# Designing a minibinder for a Streptococcus DUF6630 family protein

Target sequence: PYDIIESVKILIVIKDILGDKLMTDKEKSIYRDIIHLLTDNTTVHENLEQCLESPKGYLISNFDRFDERGMDEDDNEHDIVWIAIVDELLETGKVVELDCRVELEDFLYVFQPLVDAAGLELSDEWFDEDESVPQWCNILDKKWLSEDTYVAGIDIDSDSYVIFPSQRETLKKLLLLGKQLNHRFDLAKNL

Starting binder: MSSKDKKFEELEKKFEEFQKKAEELEKKAEELEKNGEENPEAVQQLAIKLLIFLEELGKAGVKGKKRRIIFKIIKRVAKIVAEKLEKLL

The predicted pose of the binder on its target:
């Protein structure tokens, strides 16, 4: 038989699940700080300001990219903005995205331009091809220790790894800022 | 087969299992939506199944696009159930 009290409890839980979380002005400011730490590209800054102003508008204007990730305008604003940041960084070569099953040869090929831009060494002799991105990034953290540089990751809740080389102090700032938004930067080895 | 290939295949099987279960819940929700008669017991049972499904999905380790595909189906189920519960209350 029907239980009115139990149904009210269930409805409350369901409505919490369905609720959209809108961004506050403080949260938008934190996103701007993150964006400016990640890139100096003024076109990216302009595009992401439009996203912060209207996340759904940005998604609609870039629908194919979001659709490929399984997103639409019903996704919450914070997820739309987070993906937009990653997509703009991908398009401008500031991060790379690697499938979880990527082969070592492709990992090295895809990551090499970022490693070169950072003035860092990358050698295929360092790696076990039977391992994966987190283990390979752990090796890089050790090899790049004298440069105070680590492989940073951006967690987008996917079967892929989004990574870039980062100085320790920059990564520390990103971790703290991301945490305030309930978004995760980490060492790529921890992903 | 490599370790990472085995993990991928296990998650693929879990994705397919959860997608099928989500589609079954969706069919039940659509039947309730089309039926003009109030059926409080059926609505409550579907709501309970939805919550159990969400708990199990959270433990399954399905991520990214696959989880979004499943969650979009479940959001449709949740919207229908919420509307029906509101009418009953």
């Amino acid at each position: 038989p029907y239980d009115i009290i139990e149904s009210v409890k269930i409805l409350i839980v369901i409505k919490d699940i369905l609720g959209d979380k809108l961004m506050t002005d403080k949260e938008k400011s934190i996103y701007r700080d993150i964006i400016h730490l990640l890139t100096d590209n003024t076109t990216v800054h302009e595009n992401l300001e439009q996203c912060l102003e209207s996340p759904k508008g940005y998604l609609i204007s870039n629908f194919d990219r979001f659709d490929e990730r399984g997103m639409d305008e019903d996704d919450n604003e914070h997820d739309i903005v987070w993906i937009a940041i990653v997509d703009e960084l991908l398009e401008t070569g500031k991060v790379v995205e690697l499938d979880c099953r990527v082969e070592l040869e492709d990992f090295l090929y895809v990551f090499q331009p970022l490693v070169d831009a950072a003035g860092l060494e990358l050698s295929d002799e360092w790696f076990d091809e039977d391992e994966s991105v987190p283990q390979w990034c752990n090796i890089l953290d050790k090899k790049w220790l004298s440069e105070d540089t680590y492989v940073a990751g951006i967690d987008i809740d996917s079967d892929s790894y989004v990574i870039f080389p980062s100085q320790r102090e920059t990564l520390k700032k990103l971790l703290l800022l991301g945490k305030q938004l309930n978004h995760r930067f980490d060492l790529a080895k921890n992903l | 087969m490599s370790s990472k290939d085995k993990k991928f295949e296990e998650l693929e099987k879990k994705f397919e299992e959860f997608q099928k279960k989500a589609e079954e819940l969706e069919k039940k929700a659509e039947e309730l939506e089309k039926n003009g008669e109030e059926n409080p017991e059926a609505v409550q049972q579907l709501a309970i199944k939805l919550l159990i499904f969400l708990e199990e999905l959270g433990k399954a380790g399905v991520k990214g696009k696959k989880r979004r595909i499943i969650f979009k189906i479940i959001k449709r189920v949740a919207k229908i159930v919420a509307e029906k519960l509101e009418k009953l209350l």

All structures and binding effects here are computed, and only experiments could confirm them.

## K63R/A78I

Problem: How does K63R/A78I compare with the starting binder?

Solution: It is predicted to be harmless but no better, so the start remains the current lead. Arg63, in a binder loop, forms salt bridges with target Asp155 and Asp157, whereas lysine rested against Asp157 and Ser158. Ile78 in helix 3 reaches target Ile14 as well as Leu18. Extra contacts need not bring a gain.

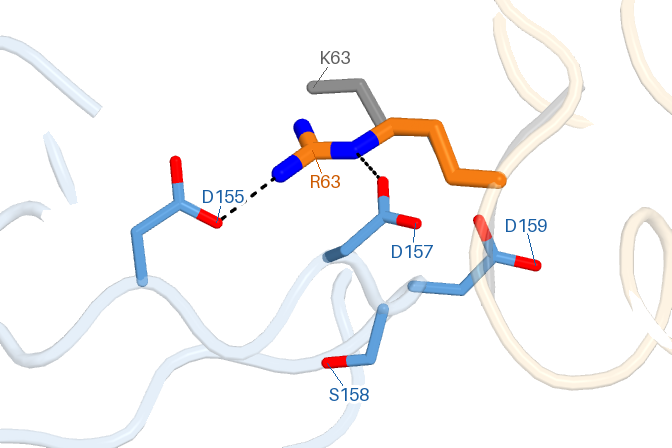
K63R near target Asp155 and Asp157, with the old side chain gray, the new one orange and target residues blue. Throughout, dashed lines are the polar contacts of just the one model drawn; some don't hold up in repeat predictions, and the text doesn't count them.

## L51G/K72E/K75A

Problem: What does L51G/K72E/K75A do?

Solution: Computed binding goes down sharply, and the mutant cannot be placed reliably on the target. Glycine removes the helix 2 leucine that covered target Ile10 and Val13, while Glu72 puts a negative charge where lysine paired with target Asp72. Either could matter; binder Lys75 made only glancing contact.

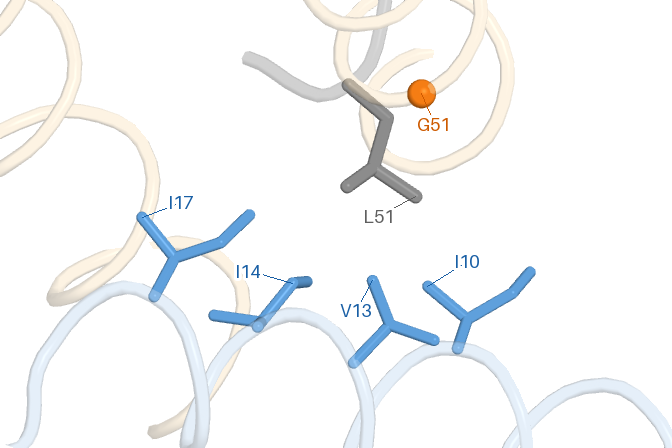
L51G near target Ile10 and Val13.

## L54Y/E55S/A78G

Problem: How does L54Y/E55S/A78G fare?

Solution: It is predicted to be helpful and becomes the current lead. In helix 2, Tyr54 lies against target Ile17, which leucine only grazed; position 55 stays out of steady contact. Gly78 largely withdraws from target Leu18, while binder Lys75 settles against that residue and Leu51 gains target Ile14. Hydrophobic fit may improve, but no mutation can take sole credit.

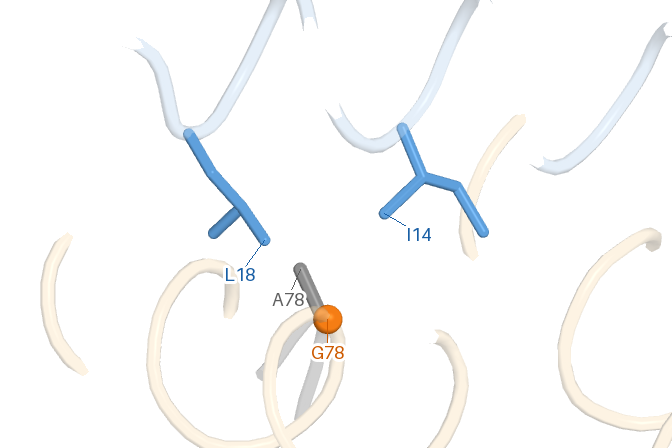
A78G near target Ile14 and Leu18.

## Q44K/K75F

Problem: What follows from Q44K/K75F?

Solution: The pair is expected to hurt badly. Lys44 in helix 2 gains a salt bridge to target Glu6 but gives up glutamine's hydrogen bonds to Ser7 and the Asp3 backbone. Phe75 still meets target Leu18, but its ring cannot replace lysine's hydrogen bond to the Asp74 backbone. The new charge pair apparently fails to compensate.

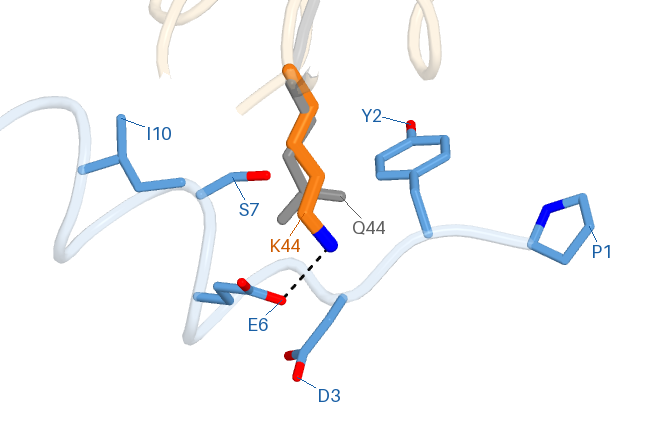
Q44K near target Asp3, Glu6 and Ser7.

## L57F/K79R/L88I

Problem: Does L57F/K79R/L88I shift the prediction?

Solution: Computed binding is essentially unchanged, and the current lead stays. Binder position 57 has no lasting contact either way. In helix 3, Arg79 sits closer against target Leu18, and Ile88 meets target Tyr2 as leucine did. Both swaps preserve side-chain character, which may explain the tolerance.

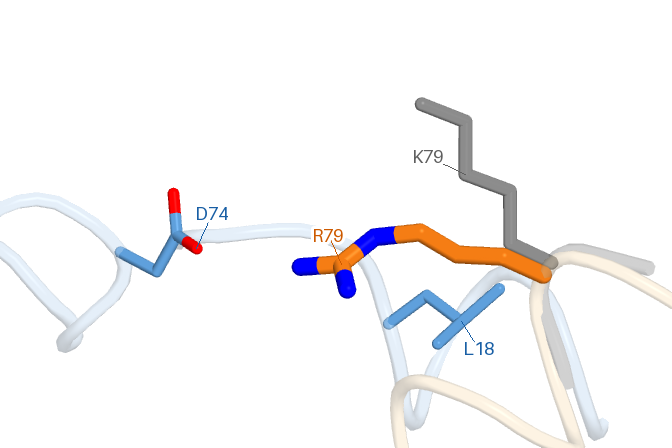
K79R near target Leu18 and Asp74.

## V81F/E86Y

Problem: What happens with V81F/E86Y in helix 3?

Solution: Computed binding goes down. Despite its size, Phe81 finds no steady partner, where valine brushed target Ile14. Uncharged Tyr86 loses glutamate's salt bridge to target Lys15 and most of its contact with Leu11, a plausible cost.

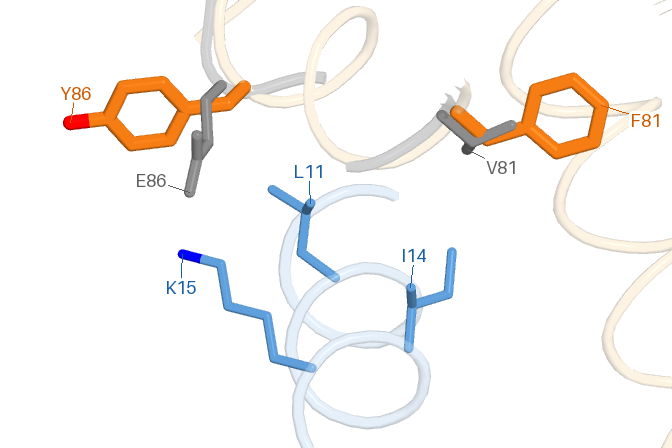
V81F/E86Y near target Leu11, Ile14 and Lys15.

## A47E/E86D

Problem: How does A47E/E86D compare with the current lead?

Solution: It is predicted to be very harmful. Glu47 in helix 2 presses a charge against hydrophobic target Ile10, and nearby binder Gln44 loses its hydrogen bonds. Asp86 keeps its charge but seems too short to reach target Leu11 and Lys15. New contacts at binder Leu50 and Tyr54 do not rescue the mutant.

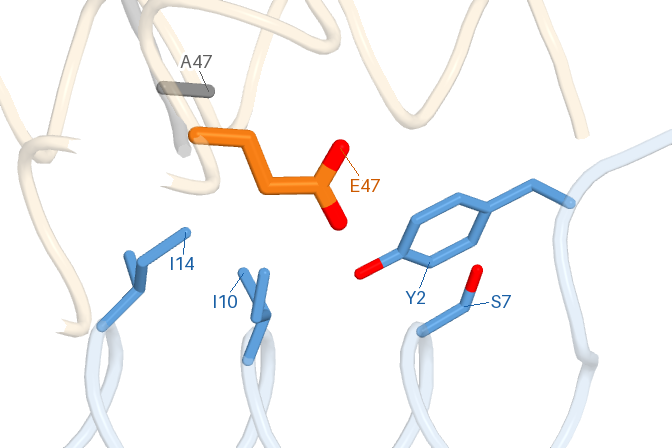
A47E near target Ile10 and Ile14.

## E41M/G78L

Problem: What is the effect of E41M/G78L?

Solution: It is predicted to be harmless, without displacing the current lead. Met41 in helix 2 touches target Pro1 as glutamate did, suggesting the charge is dispensable. Leu78 adds contact with target Ile14 and Leu18, but binder Leu85 loses Leu11. Again, bulk at position 78 brings no evident benefit.

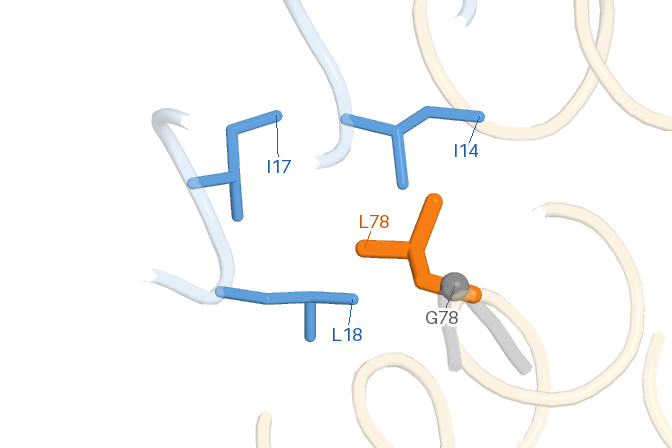
G78L near target Ile14 and Leu18.

## E41S/L51A

Problem: How does E41S/L51A turn out?

Solution: Computed binding falls steeply. Ser41 no longer holds contact with target Pro1, and Ala51 only skims the patch of target Ile10, Val13 and Ile14 that leucine covered. Both mutants that shrink Leu51 fare poorly, suggesting its hydrophobic bulk matters, though neither isolates it.

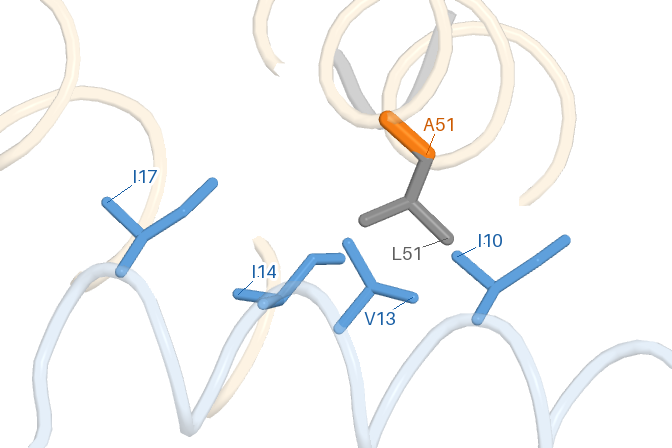
L51A near target Ile10, Val13 and Ile14.

## Y54W/G64K

Problem: What does Y54W/G64K do to the current lead?

Solution: It is expected to hurt substantially. Trp54 keeps contact with target Ile17, but binder Phe71 loses it. In the binder loop, Lys64 gains a salt bridge to target Asp79 and forfeits glycine's backbone hydrogen bond with Asp157. Glycine may permit a loop shape that lysine disfavors.

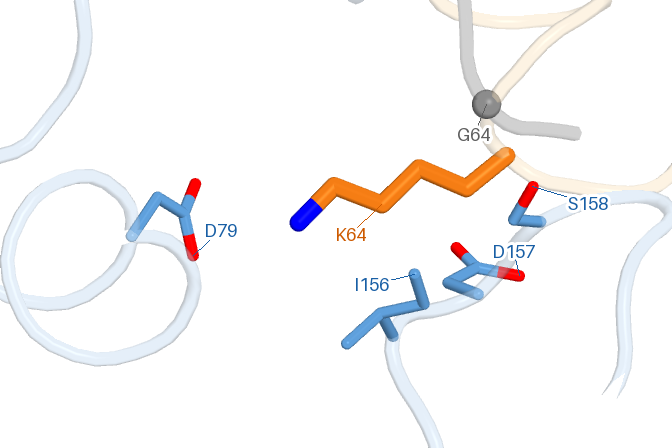
G64K near target Asp79 and Asp157.

## A47G/R67K

Problem: What comes of A47G/R67K?

Solution: Computed binding goes up, and this mutant becomes the current lead. Gly47, like alanine, only brushes target Ile10 and Ile14, and Lys67 in helix 3 retains the salt bridge to target Asp157. These contacts do not explain the gain. Binder Val81 and Leu85 now meet Ile14 and Ile10 respectively, perhaps reflecting a closer fit, although other contacts lapse.

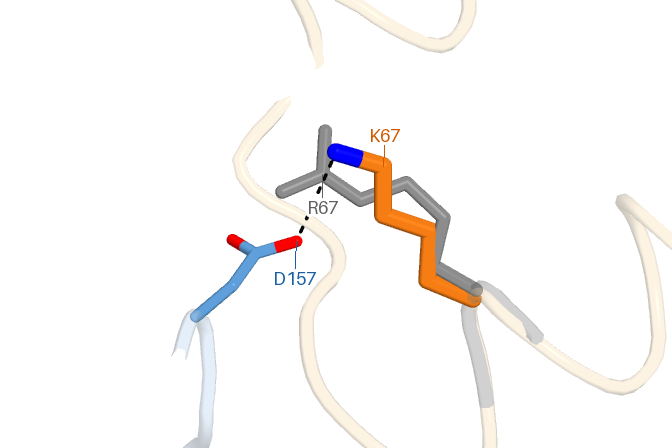
R67K near target Asp157.

## D5Q/F8Q/K65T

Problem: How does D5Q/F8Q/K65T perform?

Solution: A large drop in binding is predicted. In helix 1, neutral Gln5 loses the salt bridge to target Arg101, while Gln8 touches that arginine without an aromatic face. Thr65 in helix 3 trades lysine's contact along target Arg69 and Gly70 for a hydrogen bond to the Arg69 backbone. Either site could be responsible.

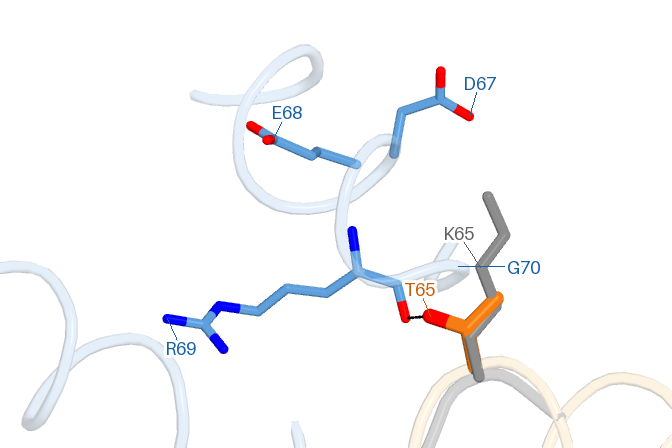
K65T near target Arg69 and Gly70.

## P40F/Q44N/L85M

Problem: What does P40F/Q44N/L85M change?

Solution: The combination is predicted to be harmful. Phe40 in helix 2 and Met85 in helix 3 each add contact with target Ser7. The shorter Asn44 hydrogen-bonds to Ser7 but loses target Tyr2 and the Asp3 backbone. Binder Glu41 and Val81 also lose contacts, so crowding around Ser7 may unsettle the fit.

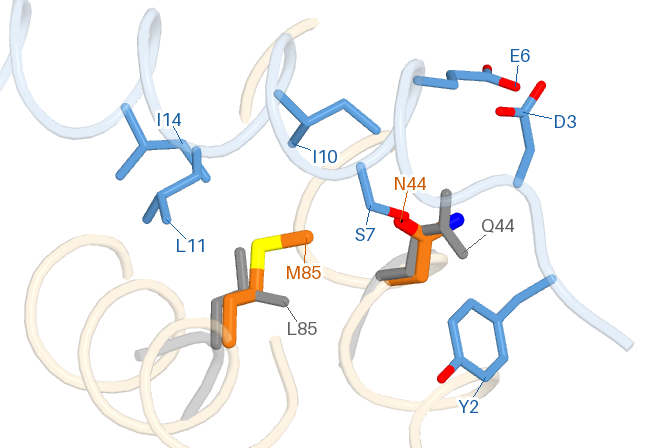
Q44N/L85M near target Asp3, Ser7 and Leu11.

## F8M/R68N

Problem: Where does F8M/R68N leave the prediction?

Solution: Computed binding declines. Met8 touches target Cys100 as well as Arg101, but binder Lys4 slips off Arg101. Asn68 in helix 3 keeps the hydrogen bond to the target Arg69 backbone, yet contacts Gly70 instead of Met71. The lost ring, or arginine's reach and charge, may account for the decline.

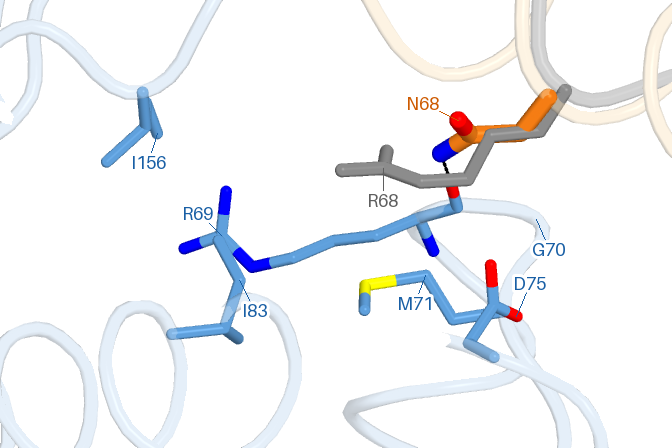
R68N near target Arg69, Gly70 and Met71.

## K65R/K79L/E86Y

Problem: How does K65R/K79L/E86Y fare?

Solution: It is expected to hurt. Arg65 hydrogen-bonds to the backbones of target Asp67 and Glu68 but leaves Arg69. Leu79 makes less contact with target Leu18 than lysine does. Tyr86 again loses the salt bridge to target Lys15, a recurring suspect.

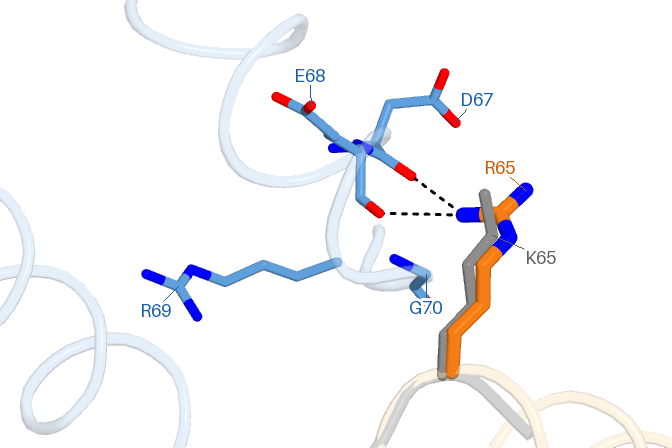
K65R near target Asp67, Glu68 and Arg69.

## Q44E/F71M

Problem: What is the result of Q44E/F71M?

Solution: Computed binding holds about level, and the current lead stays. Glu44 loses its hydrogen bond to the target Asp3 backbone, and Met71 in helix 3 only grazes target Ile17, where phenylalanine sat firmly. Binder Leu89 regains target Ile4. The tolerance suggests that neither lost contact is essential.

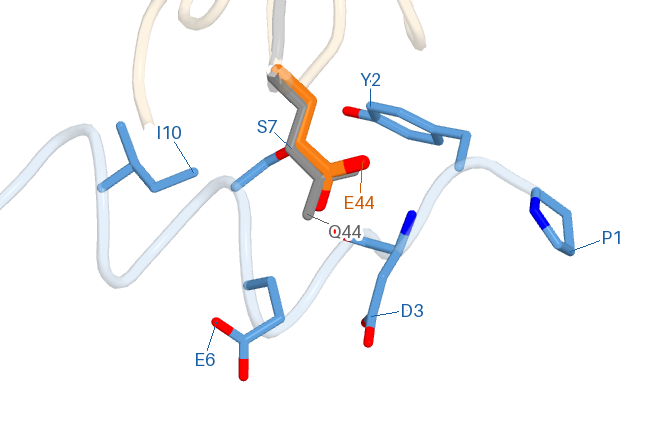
Q44E near target Tyr2 and Asp3.

## K65L/K72S/G78Q

Problem: How does helix 3 respond to K65L/K72S/G78Q?

Solution: The mutant is predicted to be strongly harmful. Leu65 hardly reaches the target loop at Arg69 and Gly70. Ser72 loses both the salt bridge to target Asp72 and the hydrogen bond to the Gly70 backbone. Gln78 places a polar group against target Ile14 and Leu18, as binder Lys75 leaves Leu18. Losing the long lysines is a plausible cause.

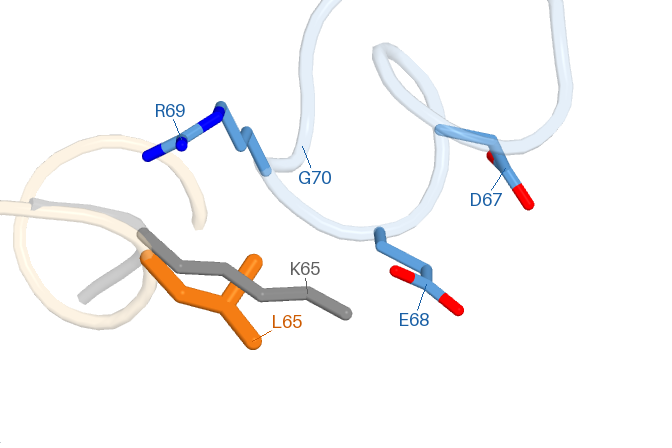
K65L near target Glu68, Arg69 and Gly70.

## F8D/Y54P

Problem: What happens with F8D/Y54P?

Solution: Computed binding goes far down. Asp8 gains a salt bridge to target Arg101 at the expense of the aromatic ring. Pro54 retains little contact with target Ile17, which binder Phe71 also loses. Proline lacks a backbone amide hydrogen and may distort helix 2.

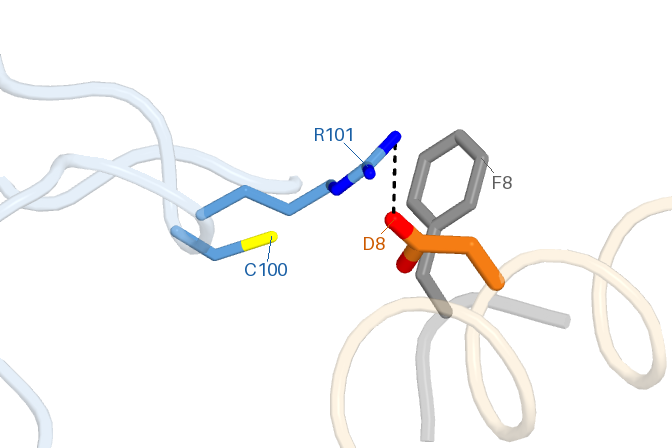
F8D near target Cys100 and Arg101.

## The final design

The best design overall carries A47G/L54Y/E55S/R67K/A78G. Its predicted binding is far better than the start's, with a confidently modelled interface.

Final sequence: MSSKDKKFEELEKKFEEFQKKAEELEKKAEELEKNGEENPEAVQQLGIKLLIFYSELGKAGVKGKKKRIIFKIIKRVGKIVAEKLEKLL

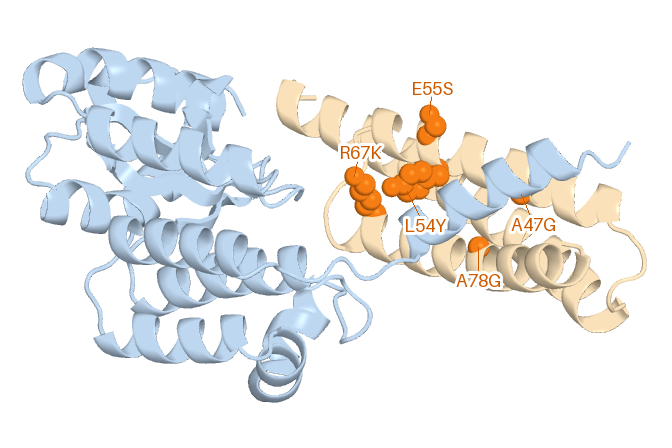
The final complex, with the target pale blue, the binder pale orange and side chains that differ from the start as orange spheres.

## What this target wants

Because mutations come in groups, these preferences are inferences. The predictions favor hydrophobic cover for the target helix spanning Ile10 to Leu18, supplied by binder Leu51, Tyr54, Val81 and Leu85. Small residues suit binder positions 47 and 78, although 78 also tolerates leucine or isoleucine.

Around this patch, they favor long, complementary charges: binder Glu86 for target Lys15, Lys72 for Asp72, and Lys67 for Asp157. They also favor binder Asp5 and Phe8 beside target Arg101, Gly64 at the Asp157 backbone, and Lys65, Arg68 and Lys75 along the target loop from Arg69 to Asp74. Binder position 44 accepts glutamine or glutamate.

The predictions argue against shrinking binder Leu51, placing glutamate at 47 or proline at 54, and giving up established contacts merely to add a salt bridge.